# Reading an antibody interface, one variant at a time

The starting design was an antibody Fv that sat against the strands and loops of a cyclic nucleotide-binding domain-containing protein from Enterobacteriaceae. Every structure and binding effect described here is a computational prediction, not a measurement.

Target sequence: MFTRKLTITTEWIKLSDVPDRVFIAFRGVIEICESSSVPDDKTPLLRLENEMAIITVDALSWVRVPAESRGNITVYIL

Starting design: VH: QVQLVQSGAEVKKPGASVKVSCKASGYTFTNHGINWVRQAPGQGLEWMGEILPLFDVTFYDEKFQGRVTMTRDTSISTAYMELSRLRSDDTAVYYCARLNFFGPNRRSYWGQGTTVTVSS VL: DIQMTQSPSFLSASVGDRVTITCRASQSDDYGFAWYQQKPEKAPKRLIYKVSNLLSGVPSRFSGSGSGTEFTLTISSLQPEDFATYYCQQDFNDDQTFGQGTKLEIK

Here is the predicted structure of the unmutated complex.
Amino acid sequence: MFTRKLTITTEWIKLSDVPDRVFIAFRGVIEICESSSVPDDKTPLLRLENEMAIITVDALSWVRVPAESRGNITVYIL
Amino acid sequence: QVQLVQSGAEVKKPGASVKVSCKASGYTFTNHGINWVRQAPGQGLEWMGEILPLFDVTFYDEKFQGRVTMTRDTSISTAYMELSRLRSDDTAVYYCARLNFFGPNRRSYWGQGTTVTVSS
Amino acid sequence: DIQMTQSPSFLSASVGDRVTITCRASQSDDYGFAWYQQKPEKAPKRLIYKVSNLLSGVPSRFSGSGSGTEFTLTISSLQPEDFATYYCQQDFNDDQTFGQGTKLEIK
């Protein structure tokens, strides 16, 4: 059983409030970037597309589904 | 080579349960979801649900909510689908399948199917 | 509450014809959209993923198009081996749905 789950949308959100890294698990397409402030259209990002993935995020990490996405995905925070 | 091998045909009476197994080989079992899809005689494909083996997370179609249970045993790379309170209209071929929509390999892989007959 | 409607349900055509099968969804995401072929007594075979991308080994006479709520599968020059039932499928918000199928008969 995972600690909690969260629906991510096309809006940038942070999944960690603390400087320590946390693991998230997902299925689908997400965009991730590192920024000290809310990302904008010019902030470099990485698009990850995985059937099953676990990645590490931290206090600088922001995630969303792609702006062109019509649906949301669930992430699982460990 | 990816293979999904299912348990054999079942004949059941109404009100019983059936549990179909699906043993995976040729890939890392926890990296891909296992879908269950059934097909009644002469009918179309009906998605029943998916298990994500890495997290033991399940998604069920609303039609089967409350009657279906999907599980897995990662130590033997095997997924299971159990359908309870069987009715005659549950007579179908039941497939397990790897139906990736994301990542580099988008080929579908299907088990051979398991015929479940529900009759009095 | 996603609904998938294929049309037509049955289609009869001659070798060499161009055939088009349509799938309409109340809501869809292009990332999770695929087309399948199923021949009698066999498991389905995926032909196309992400709306328009052919899997390797699928003949180039097959093509997919569409966006939003309407998607099409086209066979540009029908061959005898193309008689089968065709299904669309989508994955939207971790909920998957097959269309009801289109049975294609060759005259």

Numbering is sequential along each chain. Antibody residues are marked heavy or light, and all others belong to the target.

CDR-H3 lay across R27 to V29 and E49 to E51, while CDR-H2 covered the largely hydrophobic A25, M52, I54 and Y76. The light chain reached the stretch from E68 to N72. Heavy E50, light D91 and light D94 all formed salt bridges with R27.

Each variant was built on and compared with the reference, meaning the best design so far.

## 1. Heavy L99T and G103A

In CDR-H3, heavy L99 had no consistent target contact, and heavy G103 grazed E49, N50 and E51. Predicted affinity decreased with threonine and alanine in their places. The complex could not be modelled reliably, though either substitution may have disturbed the loop's shape.

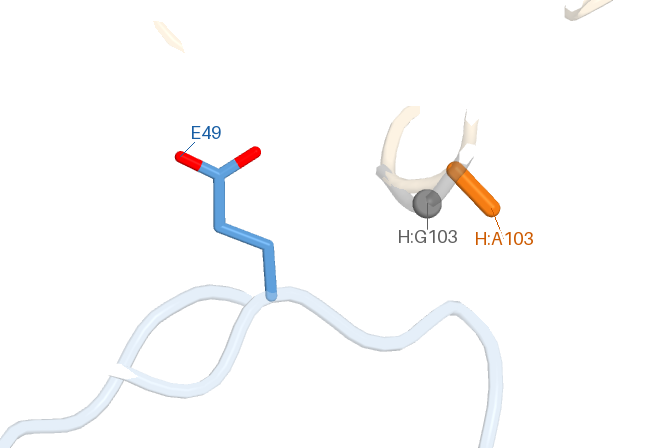
Heavy G103A beside target E49, with the old residue in gray, the new one in orange and the target in blue. Each close-up shows one of several predicted models, with close polar atoms joined by dashes; a bond that most other predictions lack is treated as absent in the text.

## 2. Heavy L52K and N100S

Heavy L52 in CDR-H2 rested against R27 and M52, and heavy N100 in CDR-H3 against E51. The double substitution had much lower predicted affinity and no dependable placement. A lysine near R27 could be repelled, but its effect cannot be separated from the serine's.

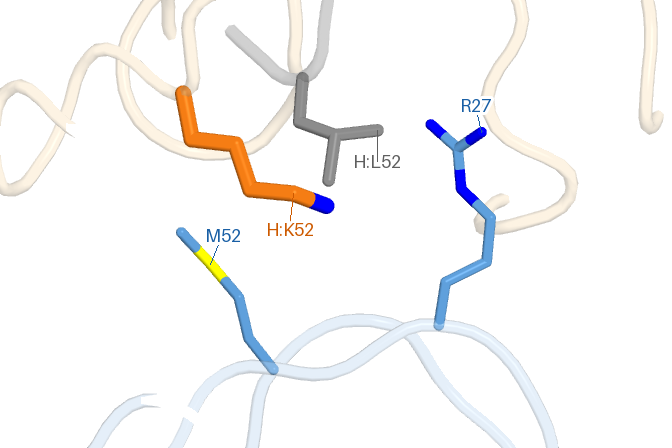
Heavy L52K with target R27 and M52.

## 3. Heavy N100K

Here heavy N100, packed against E51, was replaced alone. Predicted affinity decreased sharply, and the binding geometry became uncertain. Although lysine complements glutamate in charge, its long side chain may not fit where a compact asparagine sat.

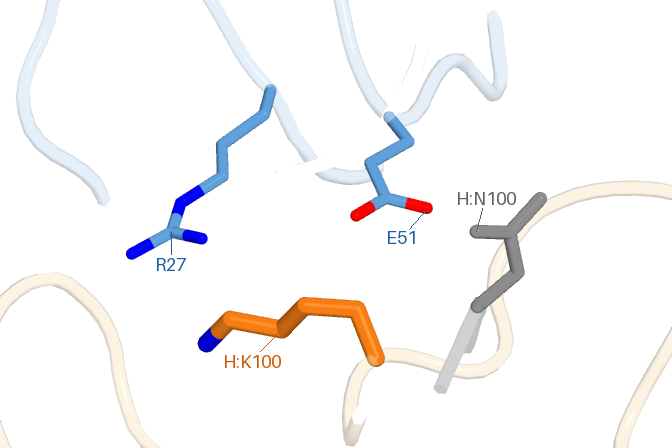
Heavy N100K near target R27 and E51.

## 4. Heavy F102L

Leucine replaced heavy F102, a CDR-H3 residue that touched R27, G28, V29, E49 and N50 and hydrogen-bonded to E51 through its backbone. Predicted affinity was far lower, with no trustworthy pose. Leucine is also hydrophobic, but probably cannot cover this surface as a flat ring does.

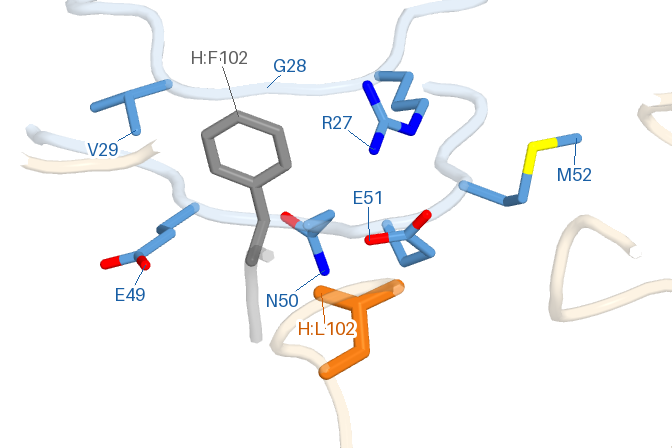
Heavy F102L, overlaid on the reference pose, with target R27 to V29 and E49 to M52.

## 5. Heavy F101Q and F102D

This variant replaced both the broadly packed heavy F102 and its neighbour heavy F101, whose backbone also bonded to E51. A large decrease in predicted affinity followed, and the new contacts were unclear. Losing the rings and bringing an acid near E49 and E51 could both have contributed.

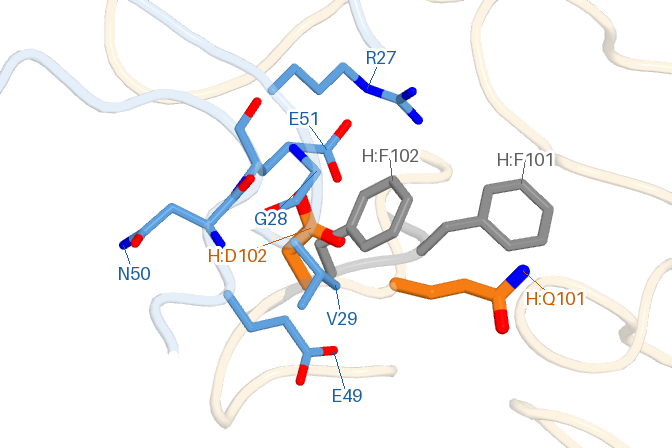
Heavy F101Q and F102D, overlaid on the reference pose, with target R27 to V29 and E49 to E51.

## 6. Heavy F102Y and R106Y

Tyrosines replaced two CDR-H3 residues: heavy F102, spanning the surface from R27 across to N50, and heavy R106, salt-bridged to E49. Predicted affinity increased, making this variant the reference.

Heavy Y102 kept the old contacts and added packing against E51, while heavy Y106 both hydrogen-bonded to E49 and leaned on it. Elsewhere, heavy H32 met E51, and heavy F55 traded I54 for Y76. The extra packing may have outweighed the lost salt bridge, though neither tyrosine was tested alone.

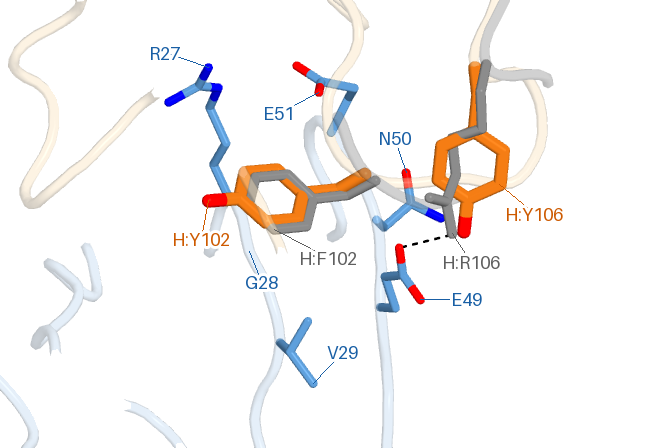
Heavy F102Y and R106Y with target R27 to V29 and E49 to E51.

## 7. Light Y31F

Light Y31 in CDR-L1 touched V29 and, in the current reference, hydrogen-bonded to R47 and E68. Removing its hydroxyl gave higher predicted affinity, and the substitution was carried forward. Light F31 nestled against V29, P66, E68 and S69, suggesting that this patch favors nonpolar packing. Heavy L52 also gained contact with M52, and heavy Y102 a hydrogen bond between its backbone and that of E51.

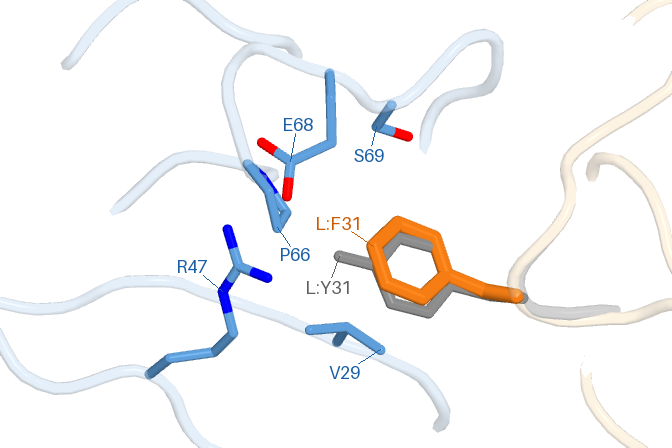
Light Y31F among target V29, R47, P66, E68 and S69.

## 8. Light D29T

Threonine replaced light D29, which hydrogen-bonded from CDR-L1 to S69 and the backbone of R70 and G71. Predicted affinity decreased steeply. Light T29 found no lasting partner, and heavy Y102, heavy Y106 and light F31 each lost an interaction. The carboxylate, well suited to accepting bonds from backbone amides, probably anchored this target loop.

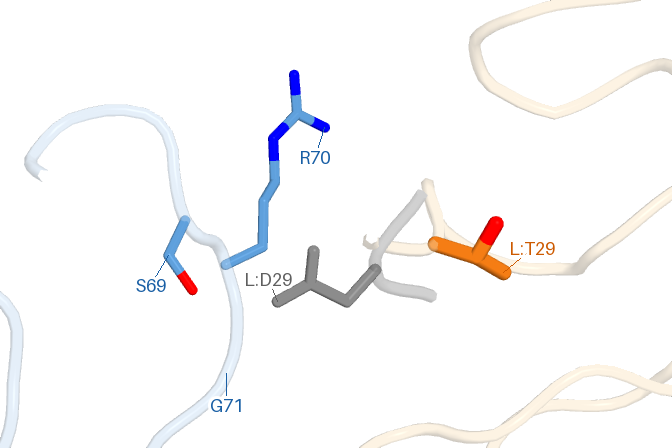
Light D29T with target S69, R70 and G71.

## 9. Heavy F59Y and F101D

Heavy F59 in CDR-H2 only brushed Y76, while heavy F101 held E51 through its backbone. With tyrosine and aspartate there, predicted affinity was much lower and the pose unresolved. Repulsion between the aspartate and E51 is plausible, but the tyrosine may share responsibility.

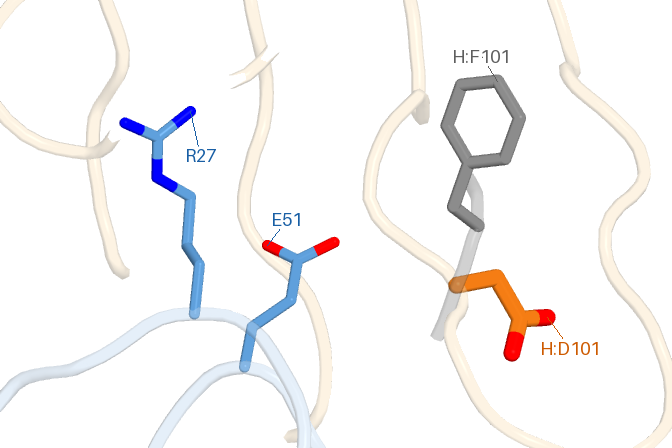
Heavy F101D near target R27 and E51.

## 10. Light F31H

Histidine replaced light F31, which lay against V29, P66, E68 and S69. Predicted affinity decreased. Light H31 exchanged that packing for a hydrogen bond to E49, and light D29, heavy Y102 and heavy Y106 lost interactions. As with tyrosine, a more polar ring seemed less suited to the patch.

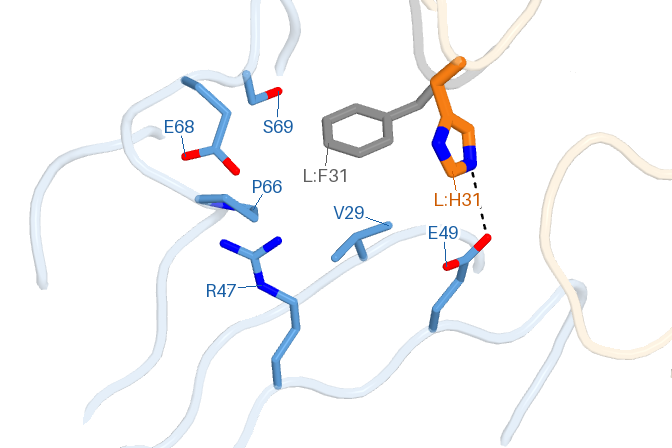
Light F31H with target V29, R47, E49, P66, E68 and S69.

## 11. Heavy Y102L

Heavy Y102 covered R27 to V29 and E49 to E51. Changing it to leucine greatly decreased predicted affinity and left no reliable model of the complex. The result echoed variant 4, again pointing to a need for a ring.

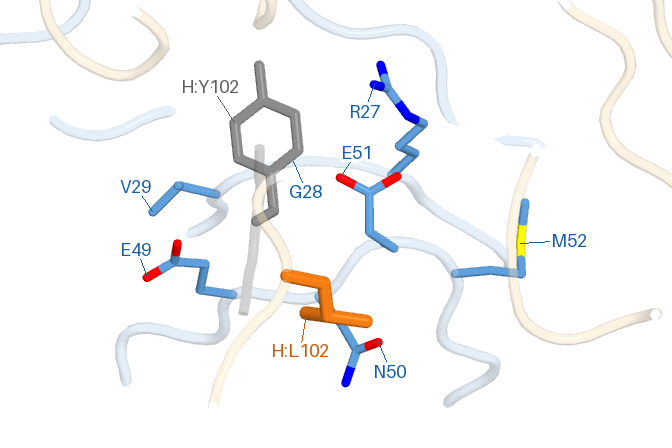
Heavy Y102L, overlaid on the reference pose, with target R27 to V29 and E49 to M52.

## 12. Heavy F55T

In CDR-H2, heavy F55 now rested on A25 and L78. Predicted affinity was lower with threonine, which scarcely reached A25. Light N93 gained contact with G71 as light D29 lost its bond there. A small polar side chain was probably a poor match for the hydrophobic surface around A25.

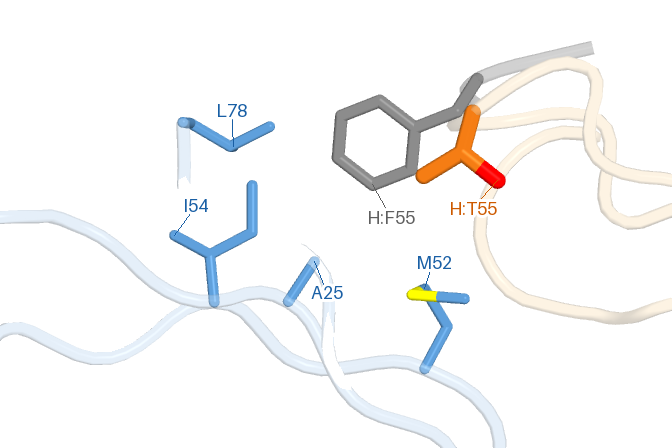
Heavy F55T with target A25, M52, I54 and L78.

## 13. Heavy F55V

Valine was next to replace heavy F55 at its contact with A25 and L78. Predicted affinity increased, and this became the reference.

Heavy V55 settled against F2, M52 and Y76. Heavy L52 gained contact with R27 and heavy E50 no longer sat close to the like-charged E51, although heavy Y102 and light D29 each lost a hydrogen bond. Valine and threonine have similar shapes, so nonpolar character likely made the difference between them.

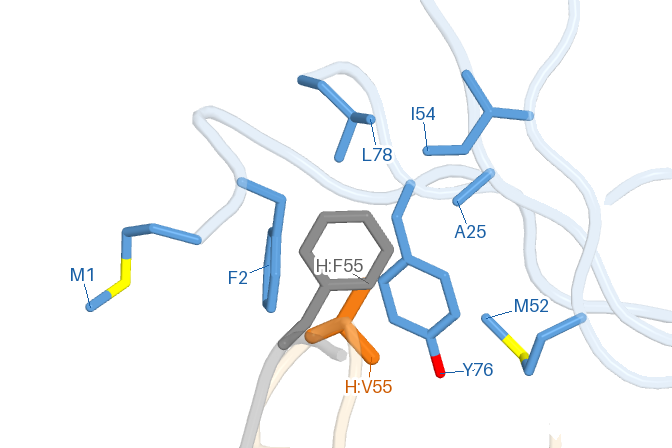
Heavy F55V among target residues including F2, A25, M52, Y76 and L78.

## 14. Light K50G and D94T

Both replaced residues formed salt bridges, light K50 in CDR-L2 with E49 and light D94 in CDR-L3 with R27. The variant had lower predicted affinity. Glycine made no persistent contact, threonine only skimmed R27, and heavy L52 slipped off that arginine. Losing either charge pair could explain the decrease.

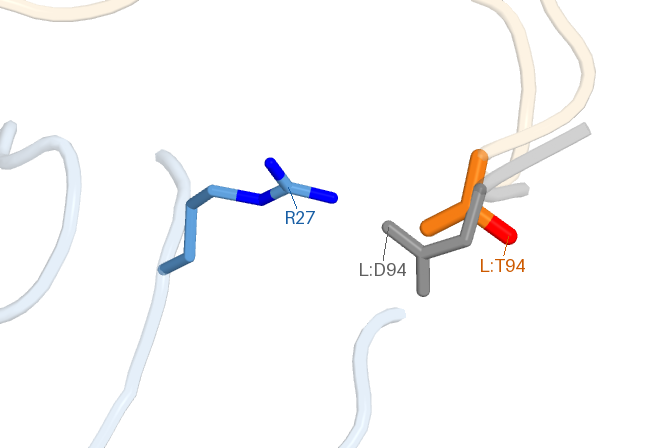
Light D94T beside target R27.

## 15. Heavy Y102D and light F31Q

Heavy Y102 spanned R27 to V29 and E49 to E51, while light F31 now touched only V29. Swapping them for aspartate and glutamine made predicted affinity far lower, with no clear binding pose. Both rings' packing was probably missed, and nearby glutamates may have repelled the aspartate.

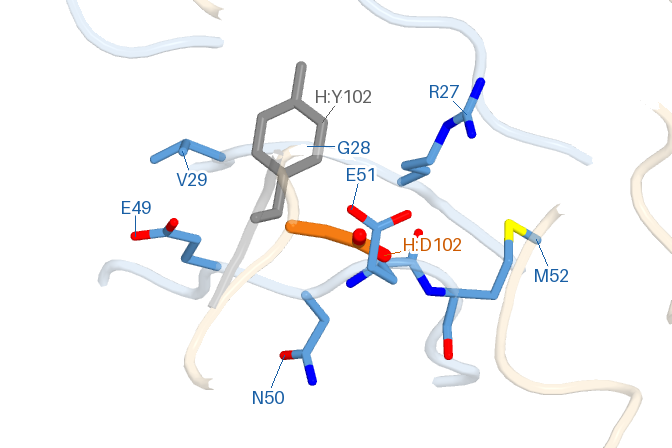
Heavy Y102D, overlaid on the reference pose, with target R27 to V29 and E49 to M52.

## 16. Heavy N31V and Y102H

Valine replaced heavy N31 in CDR-H1, which lightly touched E51 and M52, and histidine replaced heavy Y102 on its broad patch. Predicted affinity was essentially unchanged, so the reference stayed.

Heavy V31 packed against M52, and their backbones hydrogen-bonded. Heavy H102 kept most of the tyrosine's contacts and bonded to E49. However, both it and light F31 lost V29, and heavy G103 lost its backbone bond to E49. Gains and losses may have cancelled.

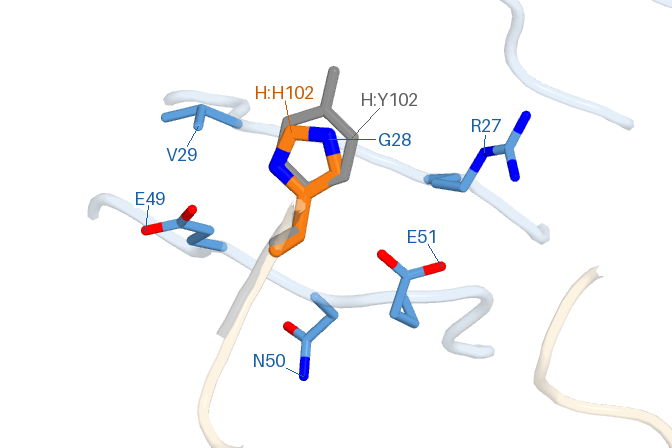
Heavy Y102H with target R27 to V29 and E49 to E51.

## 17. Heavy L99F and light D91K

Neither heavy L99 in CDR-H3 nor light D91 in CDR-L3 consistently touched the target in this reference. With phenylalanine and lysine, predicted affinity was higher, and both were kept. Heavy F99 only grazed E51, and light K91 put a positive charge near the positive R27, so the contacts do not explain the increase.

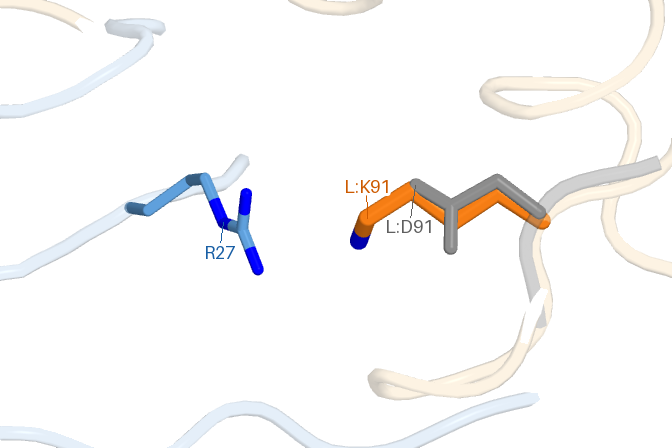
Light D91K near target R27.

## 18. Heavy F99Y

This substitution added a hydroxyl to heavy F99, which just reached E51. Predicted affinity decreased. Heavy Y99 made no stable contact, heavy N31 lost a backbone bond to M52, heavy H32 lost its packing on E51, and heavy E50 again lay near that glutamate. The hydroxyl may have acted indirectly by shifting neighbouring loops.

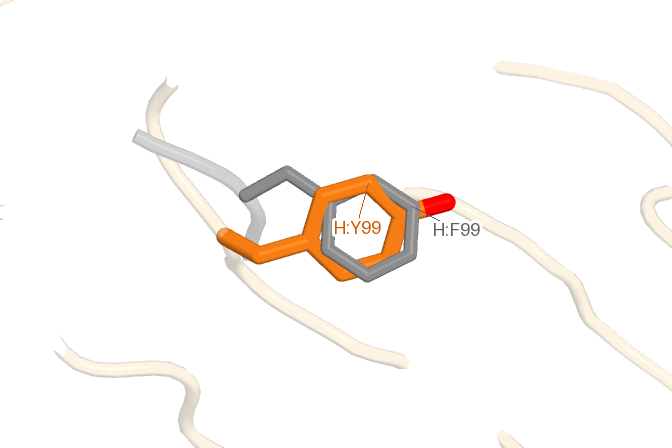
A close-up of heavy F99Y.

## The best design and what the target favors

Variant 17 was the best overall, with far higher predicted affinity than the start and a confidently modelled interface. It carried heavy F55V, L99F, F102Y and R106Y, plus light Y31F and D91K.

Final design: VH: QVQLVQSGAEVKKPGASVKVSCKASGYTFTNHGINWVRQAPGQGLEWMGEILPLVDVTFYDEKFQGRVTMTRDTSISTAYMELSRLRSDDTAVYYCARFNFYGPNYRSYWGQGTTVTVSS VL: DIQMTQSPSFLSASVGDRVTITCRASQSDDFGFAWYQQKPEKAPKRLIYKVSNLLSGVPSRFSGSGSGTEFTLTISSLQPEDFATYYCQQKFNDDQTFGQGTKLEIK

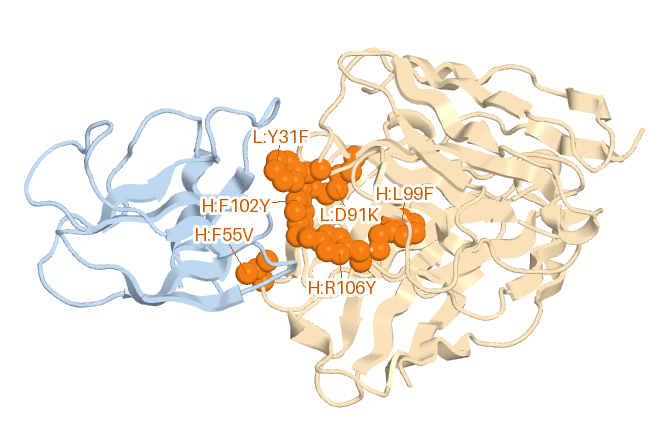
The final complex, with the target in pale blue, the antibody in pale orange and side chains that differ from the start as orange spheres.

The predictions favor an aromatic ring at heavy 102, covering R27 to V29 and E49 to E51. Tyrosine did well there alongside heavy Y106, which bonded to E49. They also favor a compact asparagine at heavy 100, next to the CDR-H3 backbone that engaged E49 and E51.

Around that centre, the models prefer nonpolar side chains: valine at heavy 55 against F2 and Y76, and phenylalanine at light 31 against V29. They support keeping aspartate at light 29, although its hydrogen bonds did not persist in the final model, and the salt bridges from light K50 and D94, which were tested only together. Heavy F99 and light K91 were favored as a pair, for unclear reasons.

The predictions argue against leucine at heavy 102, lysine at heavy 100, and more polar replacements at heavy 55, heavy 99 or light 31. Acids at heavy 101 or 102, close to the target's glutamates, also look best avoided, though each appeared only with another substitution.